Researcher: The target is a type II toxin-antitoxin system RelE/ParE family toxin from Bacteroidales: MINIVWTQSALQTLELVYLQTLRYTKNERIAANLHNKLIKEAEILSTFPNAGSILSTSDKVTLCYRALVVDANYKLIYYIDINEDVIIVAIWDVRQNPDKLIKTIE

The starting binder is a 120-residue nanobody: DVQLVESGGGLVQAGGSLRLSCAASGFTFDDYIMYWGRQAPGKGREWVSGISWSGIVRAYASSVKGRFTISRDNAKNTLYLQMNNLKPEDTALYYCAKNKYPYKTKDIYWGQGTQVTVSS

Folding the sequences together gives this model.
């Protein structure tokens, strides 16, 4: 069975989403609900690890990263390792410059 | 008492369409990832499609992507599979499925299935 692993980097990006949502809404419940939703939406990858679209990458990036839409504003960035486990490396705000994402996963 | 009851199967010519439904009861439907699986004659079961609890994440086997659309109506406790451009190789018994527990993907609860037969 496929395990879903959140890297420390991914957990940091998840915390940033929580903090930014709390800052904008002034509502801890809304921020917590989004945080929990993003974790919960990832669970389908244990059955469909290839659900995310393959990201185009430069030759500098040795892993095959995929992106999965999990919210109107957020994607999960992940790859599948040699043990066939799903390794989530970031939550990406789709409104950010995609060049920033490439720097994050390098 | 958990029940998954599939309907909407039948005989259809190649290129045709069918819409499968799965009526769910006996559990909190919106807590679960839901799946469609199928079993063709003489073959093992295979995953066809999955949909997250909220309906935001939808996944498909490569053989059906672009032709099949999974959806759910959490208010009606119902899972759907719209099947377009059907091919003879889509002929199978189609099953609605869920994990037995929300976070344990090895234990699957399967419905009884609905037969889809695609003729040329």
């Amino acid at each position: 069975m496929i395990n879903i692993v959140w890297t420390q980097s991914a957990l940091q990006t998840l915390e940033l989403v929580y903090l930014q949502t709390l800052r904008y809404t002034k509502n801890e419940r809304i921020a917590a609900n989004l945080h929990n939703k993003l974790i919960k939406e990832a669970e389908i990858l244990s059955t469909f690890p290839n659900a995310g679209s393959i990201l185009s990458t430069s030759d500098k990036v040795t892993l095959c990263y995929r992106a999965l839409v999990v919210d109107a504003n957020y994607k999960l960035i992940y790859y599948i390792d040699i043990n066939e486990d799903v390794i989530i490396v970031a939550i990406w705000d789709v409104r950010q410059n995609p060049d920033k994402l490439i720097k994050t996963i390098e | 008492d958990v029940q998954l009851v599939e309907s909407g199967g039948g005989l259809v010519q190649a290129g045709g369409s069918l819409r499968l439904s799965c009526a769910a009861s006996g559990f909190t439907f919106d807590d679960y990832i839901m799946y469609w699986g199928r079993q063709a004659p003489g073959k093992g079961r295979e995953w066809v499609s999955g949909i997250s609890w909220s309906g935001i994440v939808r996944a498909y086997a490569s053989s059906v992507k672009g032709r099949f659309t999974i959806s759910r109506d959490n208010a009606k406790n119902t899972l759907y599979l719209q099947m377009n451009n059907l091919k003879p190789e889509d002929t199978a018994l189609y099953y609605c499925a869920k994990n037995k527990y929300p976070y344990k993907t090895k234990d699957i609860y399967w419905g009884q299935g609905t037969q889809v037969t695609v003729s040329s």

Where do they meet?

Modeller: Mainly along a helical stretch of the target bearing K37, K40, E41, E43, I44 and T47, with loop residue F48 and strand residues L68 and V70. The binder uses all three CDRs and its framework W47. Numbering runs sequentially along each chain, without an antibody scheme. Every structure and outcome here is computed rather than measured.

Researcher: Binder I33 in CDR1 rests against target E43 and I44, while Y103 in CDR3 has no steady contact. How does I33Y with Y103I affect affinity?

Modeller: Predicted affinity decreases sharply, and no reliable pose emerges. Tyrosine may be too bulky against the helix, but the two edits cannot be separated.

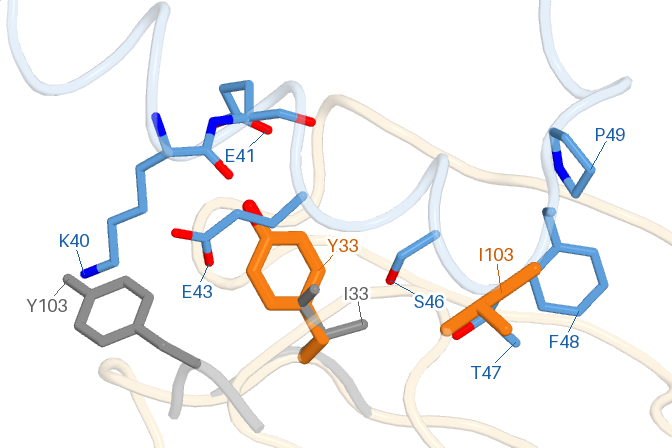
I33Y and Y103I overlaid on the earlier pose near target K40, E43 and T47, with old side chains gray, new ones orange and target residues blue. Each close-up shows one of several predicted models, with close polar atoms joined by dashes; the description keeps to bonds found in a majority of the models.

Researcher: Binder Y35 touches target T47 and F48 and hydrogen-bonds to T47; binder S54 bonds to target E41. Is Y35F with S54N a help, a hindrance or neither?

Modeller: A major hindrance, as modelled, with the binder's placement uncertain. Both edits remove a bonding hydroxyl, and either loss could be responsible.

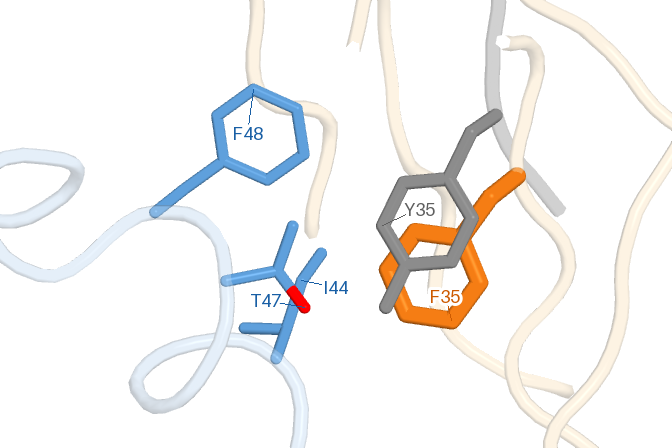
Y35F beside target I44, T47 and F48.

Researcher: Binder D31 only grazes target K40. Say whether D31E raises binding.

Modeller: It doesn't; predicted binding is flat. Glutamate finds no lasting contact, so the acid's length probably matters little here. D31 stays.

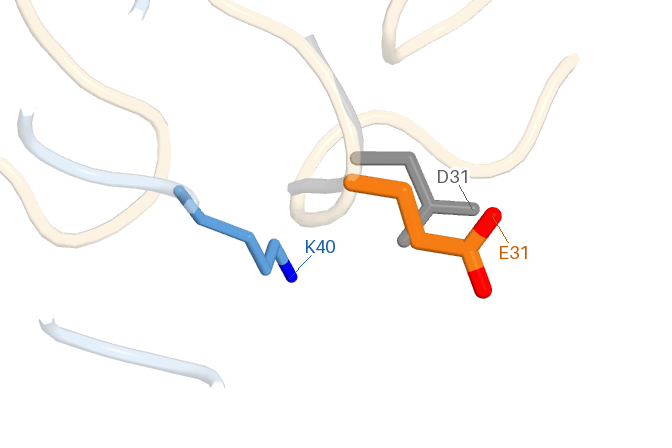
D31E with target K40.

Researcher: In CDR2, W53 lies against target K37, K40 and E41, and binder I56 against target V70. What does W53F with I56T do?

Modeller: It enhances predicted binding, and this mutant becomes the working design. Both new residues keep those partners. Binder Y103 gains contact with target K40, while binder T105 and K106 lose their packing against target M1. Smaller side chains may let the loop settle better, though neither edit can be credited alone.

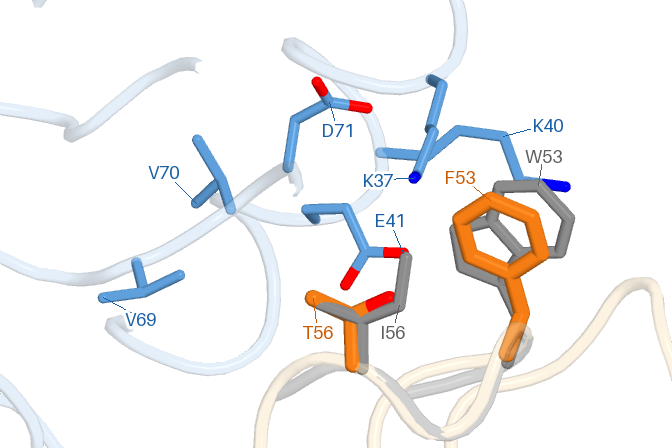
W53F and I56T near target K37, K40, E41 and V70.

Researcher: Binder G50 brushes target I44 and F48, and binder F53 covers target K37, K40 and E41. Does G50Y with F53D improve, impair or maintain binding?

Modeller: It is expected to impair it severely, and no dependable pose results. Tyrosine may not fit where glycine sits, and aspartate replaces a packing ring with negative charge near target E41.

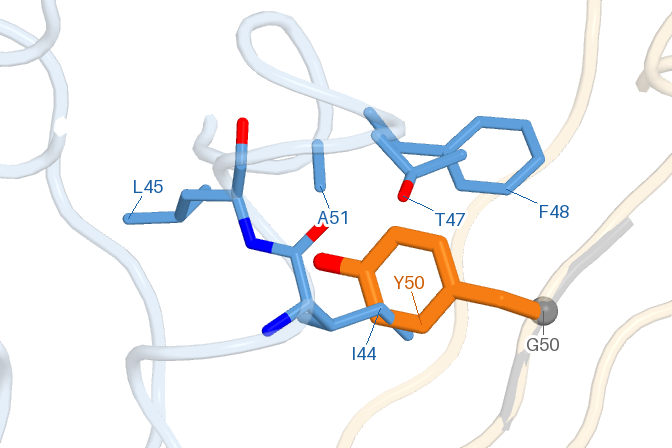
G50Y overlaid on the earlier pose, with target I44, T47 and F48.

Researcher: Binder D30 makes only glancing contact with target K40. Does D30Y improve recognition?

Modeller: No; predicted recognition is unaffected. Tyrosine also just skims target K40, and binder K106 regains target M1. Position 30 seems too peripheral to profit from a ring, and the edit is dropped.

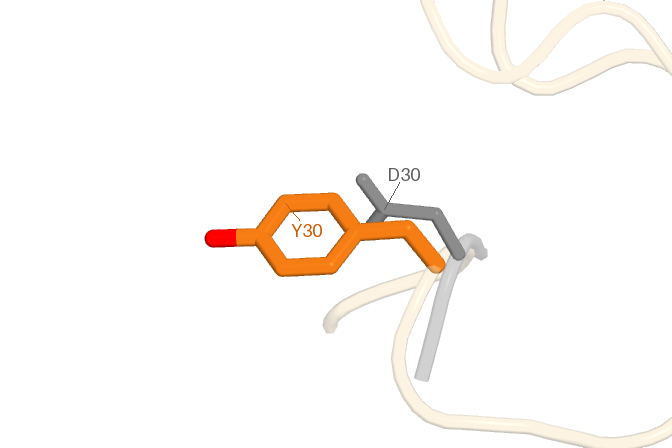
D30Y, with no target residue close enough to draw.

Researcher: Binder S52 in CDR2 hydrogen-bonds to target E41. Evaluate the effect of S52T on affinity.

Modeller: Computed affinity falls steeply. Threonine keeps the bond and adds packing against target E41 and I44, so the contacts don't explain the loss. Perhaps its extra methyl crowds a tight spot.

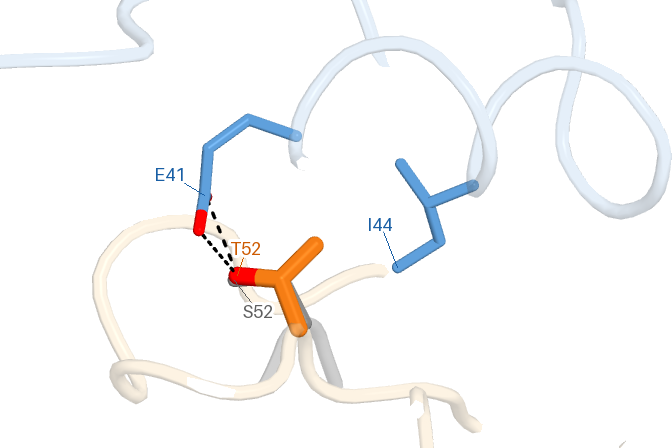
S52T beside target E41 and I44.

Researcher: Binder I33 sits against target E43 and I44. What is your verdict on I33T?

Modeller: A help, by prediction, and it joins W53F and I56T in the working design. Threonine keeps both contacts and adds a hydrogen bond to target E43. Binder D31 gains a backbone hydrogen bond with target K40, while binder Y35 loses its bond to target T47. A compact branched residue with a hydroxyl probably suits a spot between an acid and a hydrophobic side chain.

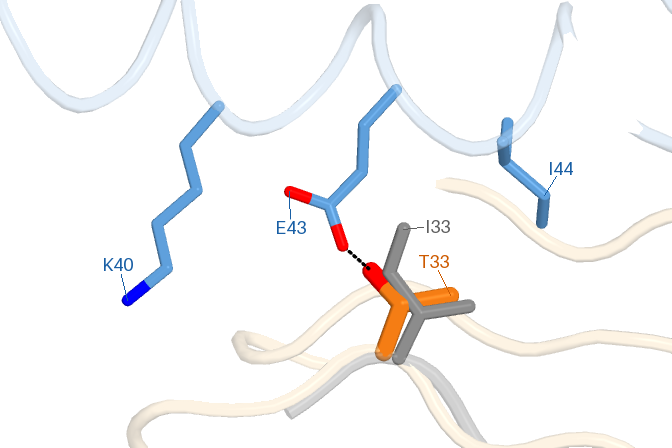
I33T with target K40, E43 and I44.

Researcher: Binder I51 scarcely reaches target I44, whereas binder V57 nestles among target E41, I44, L68 and V70. Does I51T with V57L raise binding?

Modeller: It doesn't; it greatly lowers predicted binding and leaves the pose unresolved. Leucine may overfill valine's niche, or threonine may weaken the support beneath CDR2.

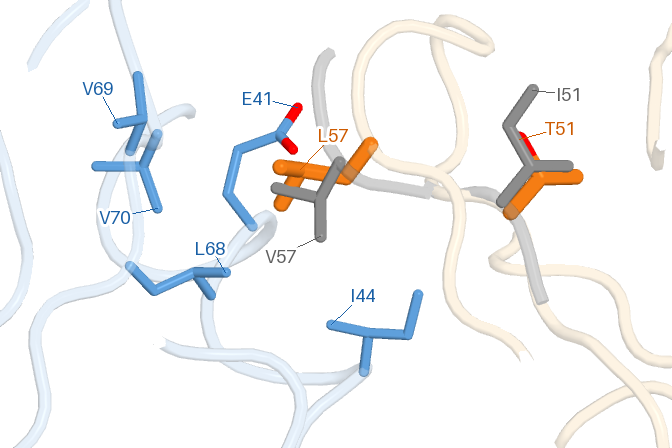
I51T and V57L near target E41, I44, L68 and V70.

Researcher: Back to binder S52 and its bond to target E41. Explain what S52Y does.

Modeller: It badly impairs modelled binding, with no credible placement. Taken with the threonine result, this suggests there is little room beyond a serine.

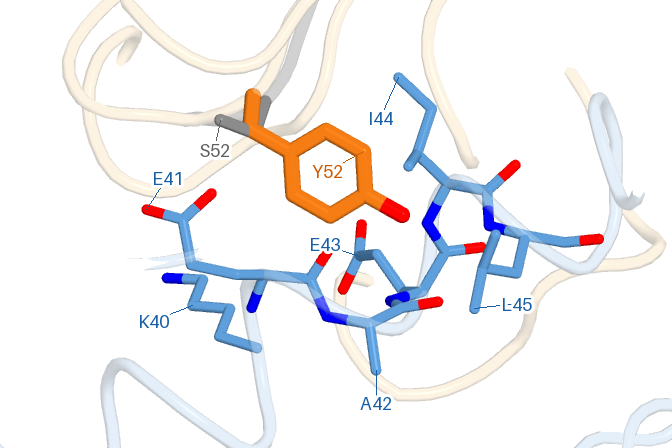
S52Y overlaid on the earlier pose, with target K40, E41 and I44.

Researcher: Now pair S52T with F53W. The serine bonds to target E41, and the phenylalanine meets target K37, K40 and E41. What is your estimate?

Modeller: It likely impairs binding, according to the prediction. Threonine keeps its bond and presses on target E41 and I44; tryptophan keeps the ring's contacts and adds a bond to target E41. Binder T33 loses target I44. The added bulk may nudge CDR1 aside, and an extra hydrogen bond is no guarantee of a gain.

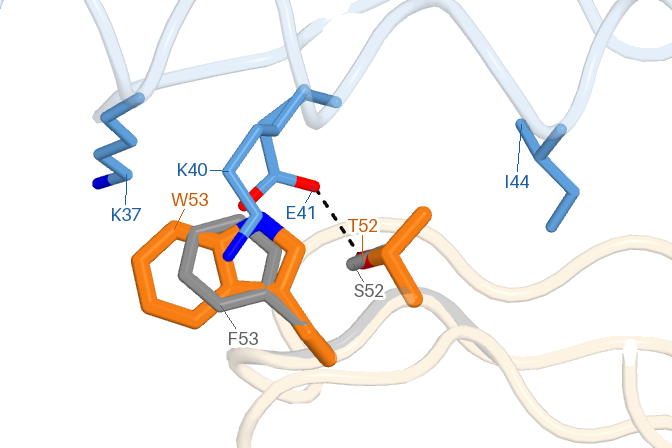
S52T and F53W beside target K37, K40, E41 and I44.

Researcher: From those same residues and contacts, does S52D with F53Y improve recognition?

Modeller: No, predicted recognition worsens drastically, and the pose is uncertain. Aspartate is the likelier culprit, since it swaps a hydrogen-bond donor for a charge that should repel target E41.

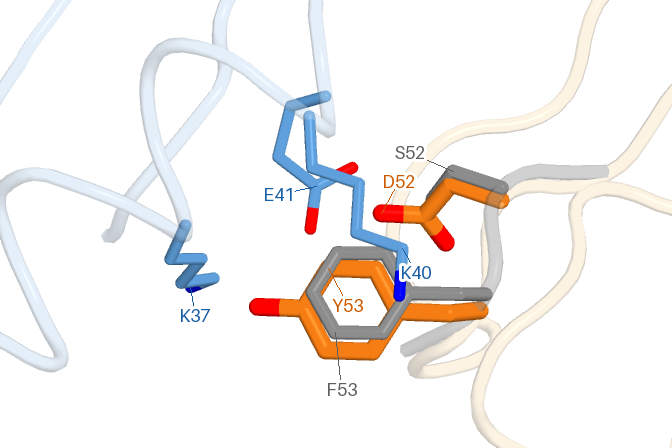
S52D and F53Y overlaid on the earlier pose, with target K37, K40 and E41.

Researcher: Binder D31 has its backbone bond with target K40, and binder F53 spans target K37, K40 and E41. How does D31E with F53Y affect affinity?

Modeller: There is no discernible effect on predicted affinity, so neither is kept. The backbone bond survives, tyrosine touches target K40 and E41 but not K37, and binder T33 loses its packing against target E43. Tyrosine appears tolerable here, which strengthens the case against S52D.

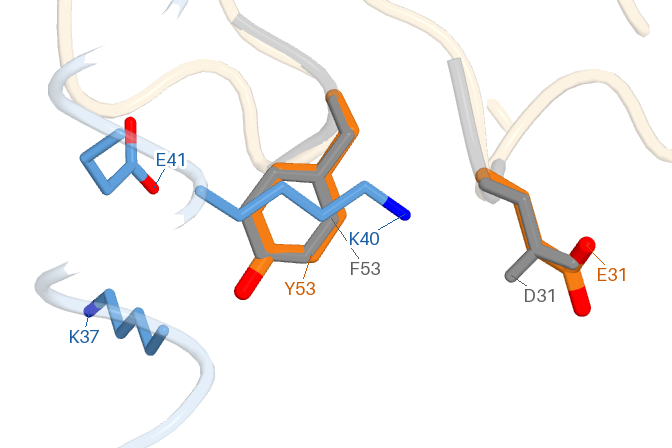
D31E and F53Y near target K37, K40 and E41.

Researcher: Binder T56 now contacts target E41 and V70. Is T56H a help, a hindrance or neither?

Modeller: A large predicted hindrance. Histidine keeps target V70 but trades E41 for D71. Isoleucine and threonine both fit at this position, so a compact, beta-branched side chain may suit the gap between helix and strand better than a ring.

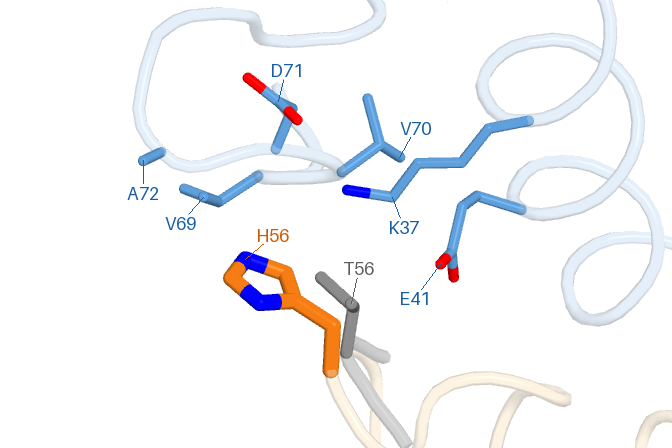
T56H with target E41, V70 and D71.

Researcher: Binder N99 in CDR3 lightly touches target E43, and binder F53 lies over target K37, K40 and E41. Say whether F53Y with N99L raises binding.

Modeller: It doesn't; computed binding is level, and the working design stands. Tyrosine keeps the ring's partners and leucine reaches target M1. Binder Y35 regains its bond to target T47, binder Y103 shifts its packing from target K40 to E43, and binder T33 stops packing against that glutamate. These exchanges may simply cancel.

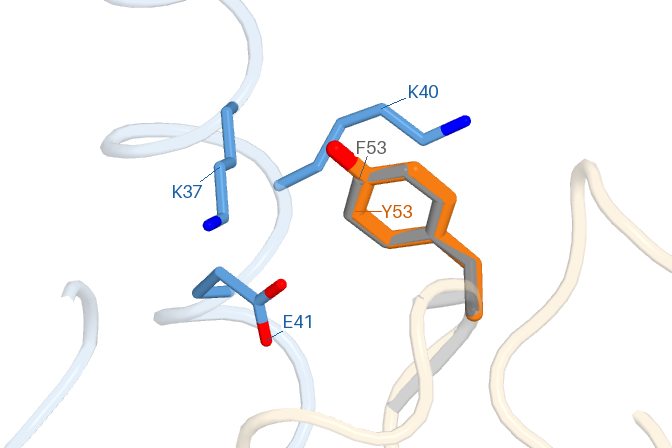
F53Y beside target K37, K40 and E41.

Researcher: Binder A59 tucks against target I44 and F48. Binder Y103 leans on target K40 and has a backbone hydrogen bond with target E43. What does A59F with Y103H do?

Modeller: It strongly impairs predicted binding, and the binder has no settled placement. Phenylalanine may be too large for alanine's space, though histidine could also disturb the CDR3 contacts.

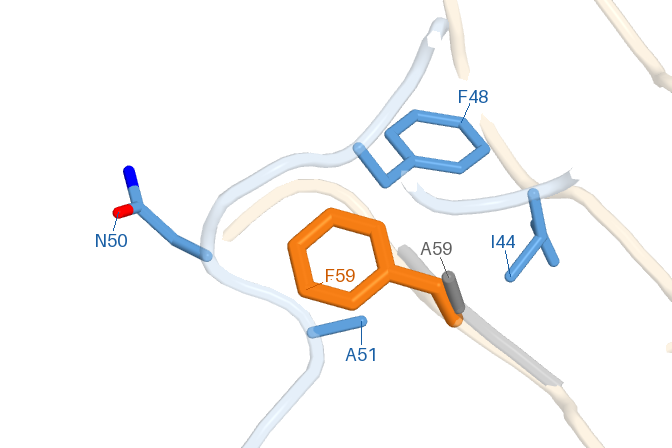
A59F near target I44 and F48.

Researcher: Binder Y35 rests on target T47 and F48. Estimate whether Y35W improves, impairs or maintains binding.

Modeller: It is expected to maintain it. Tryptophan touches target M1 and T47 and hydrogen-bonds to T47, but gives up F48. Binder W47 and I108 also reach target M1. There seems to be room for a larger aromatic, without net benefit, so Y35 stays.

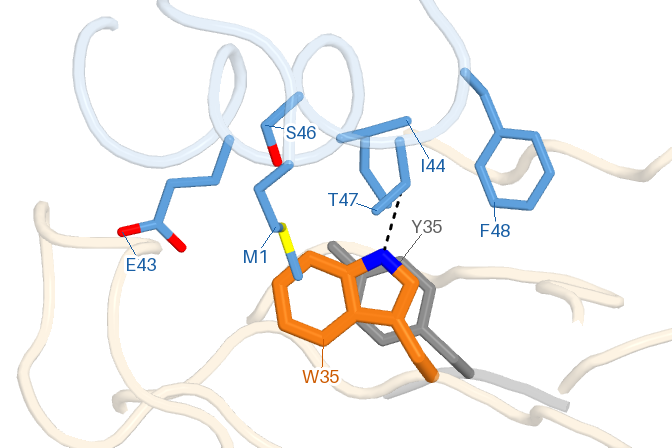
Y35W with target M1, T47 and F48.

Researcher: Binder V57 sits among target E41, I44, L68 and V70, while binder K106 just brushes target M1. Does V57R with K106H improve recognition?

Modeller: No, modelled recognition is far poorer, with no trustworthy pose. Despite the nearby glutamate, a long charged arginine probably fits this mostly hydrophobic patch badly. A contribution from K106H cannot be excluded.

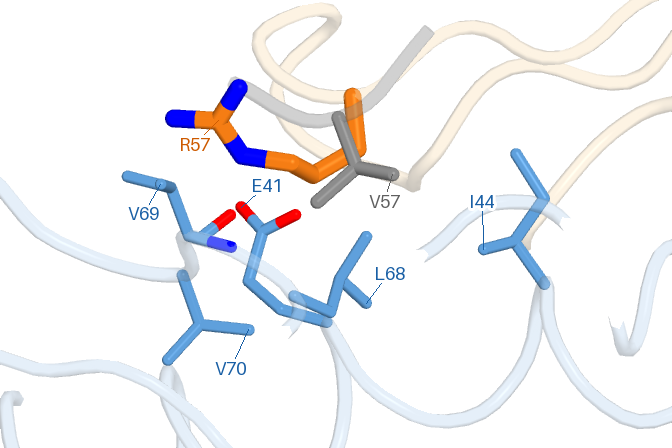
V57R among target E41, I44, L68 and V70.

Researcher: Binder Y35 meets target T47 and F48, and binder F53 meets target K37, K40 and E41. Evaluate Y35N with F53N.

Modeller: Predicted affinity decreases greatly, and no clear pose remains. Both positions accept some other aromatics, so losing ring surface at one or both is a plausible cause.

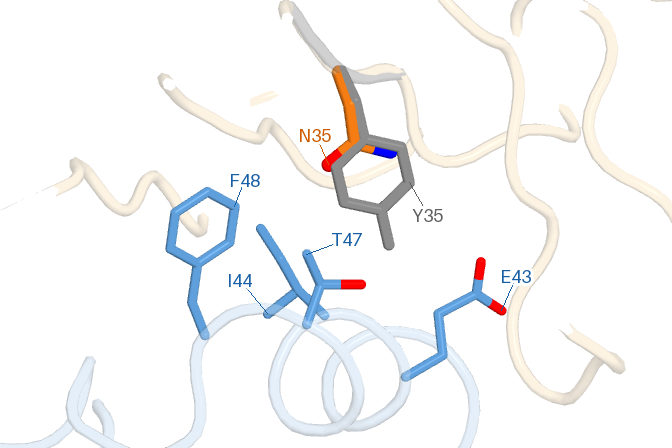
Y35N overlaid on the earlier pose, with target I44, T47 and F48.

Researcher: Which design comes out best overall?

Modeller: The one carrying I33T, W53F and I56T. It has a confidently modelled interface and is predicted to bind far better than the start: DVQLVESGGGLVQAGGSLRLSCAASGFTFDDYTMYWGRQAPGKGREWVSGISFSGTVRAYASSVKGRFTISRDNAKNTLYLQMNNLKPEDTALYYCAKNKYPYKTKDIYWGQGTQVTVSS

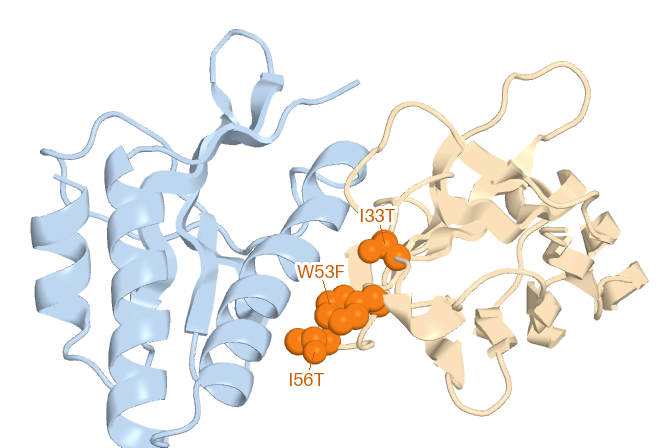
The whole final complex, with the target pale blue, the binder pale orange and side chains that differ from the start as orange spheres.

Researcher: What does this target want from a binder?

Modeller: The predictions favor small hydroxyl residues facing the helix's acids: binder T33 bonding to target E43, and binder S52 and S54 bonding to target E41. They favor an aromatic at binder 53 across target K37, K40 and E41, with phenylalanine in the best design and tyrosine apparently comparable. Tyrosine or tryptophan serves at binder 35, beside target T47.

The target's hydrophobic patch of I44, F48, L68 and V70 is met by the binder's compact T56, V57 and A59, together with framework W47. The binder's D31 and Y103 add backbone hydrogen bonds, while the edits tried at 30, 31 and 99 bring no evident gain.

The clearest things to avoid, by prediction, are enlarging binder S52, even by a methyl, and placing histidine at 56. Bulk at 33, 50, 57 or 59, an acid at 52 or 53, and loss of the rings at 35 and 53 also look unfavorable, though that evidence comes only from paired edits. Close fit appears to count for more here than extra contacts.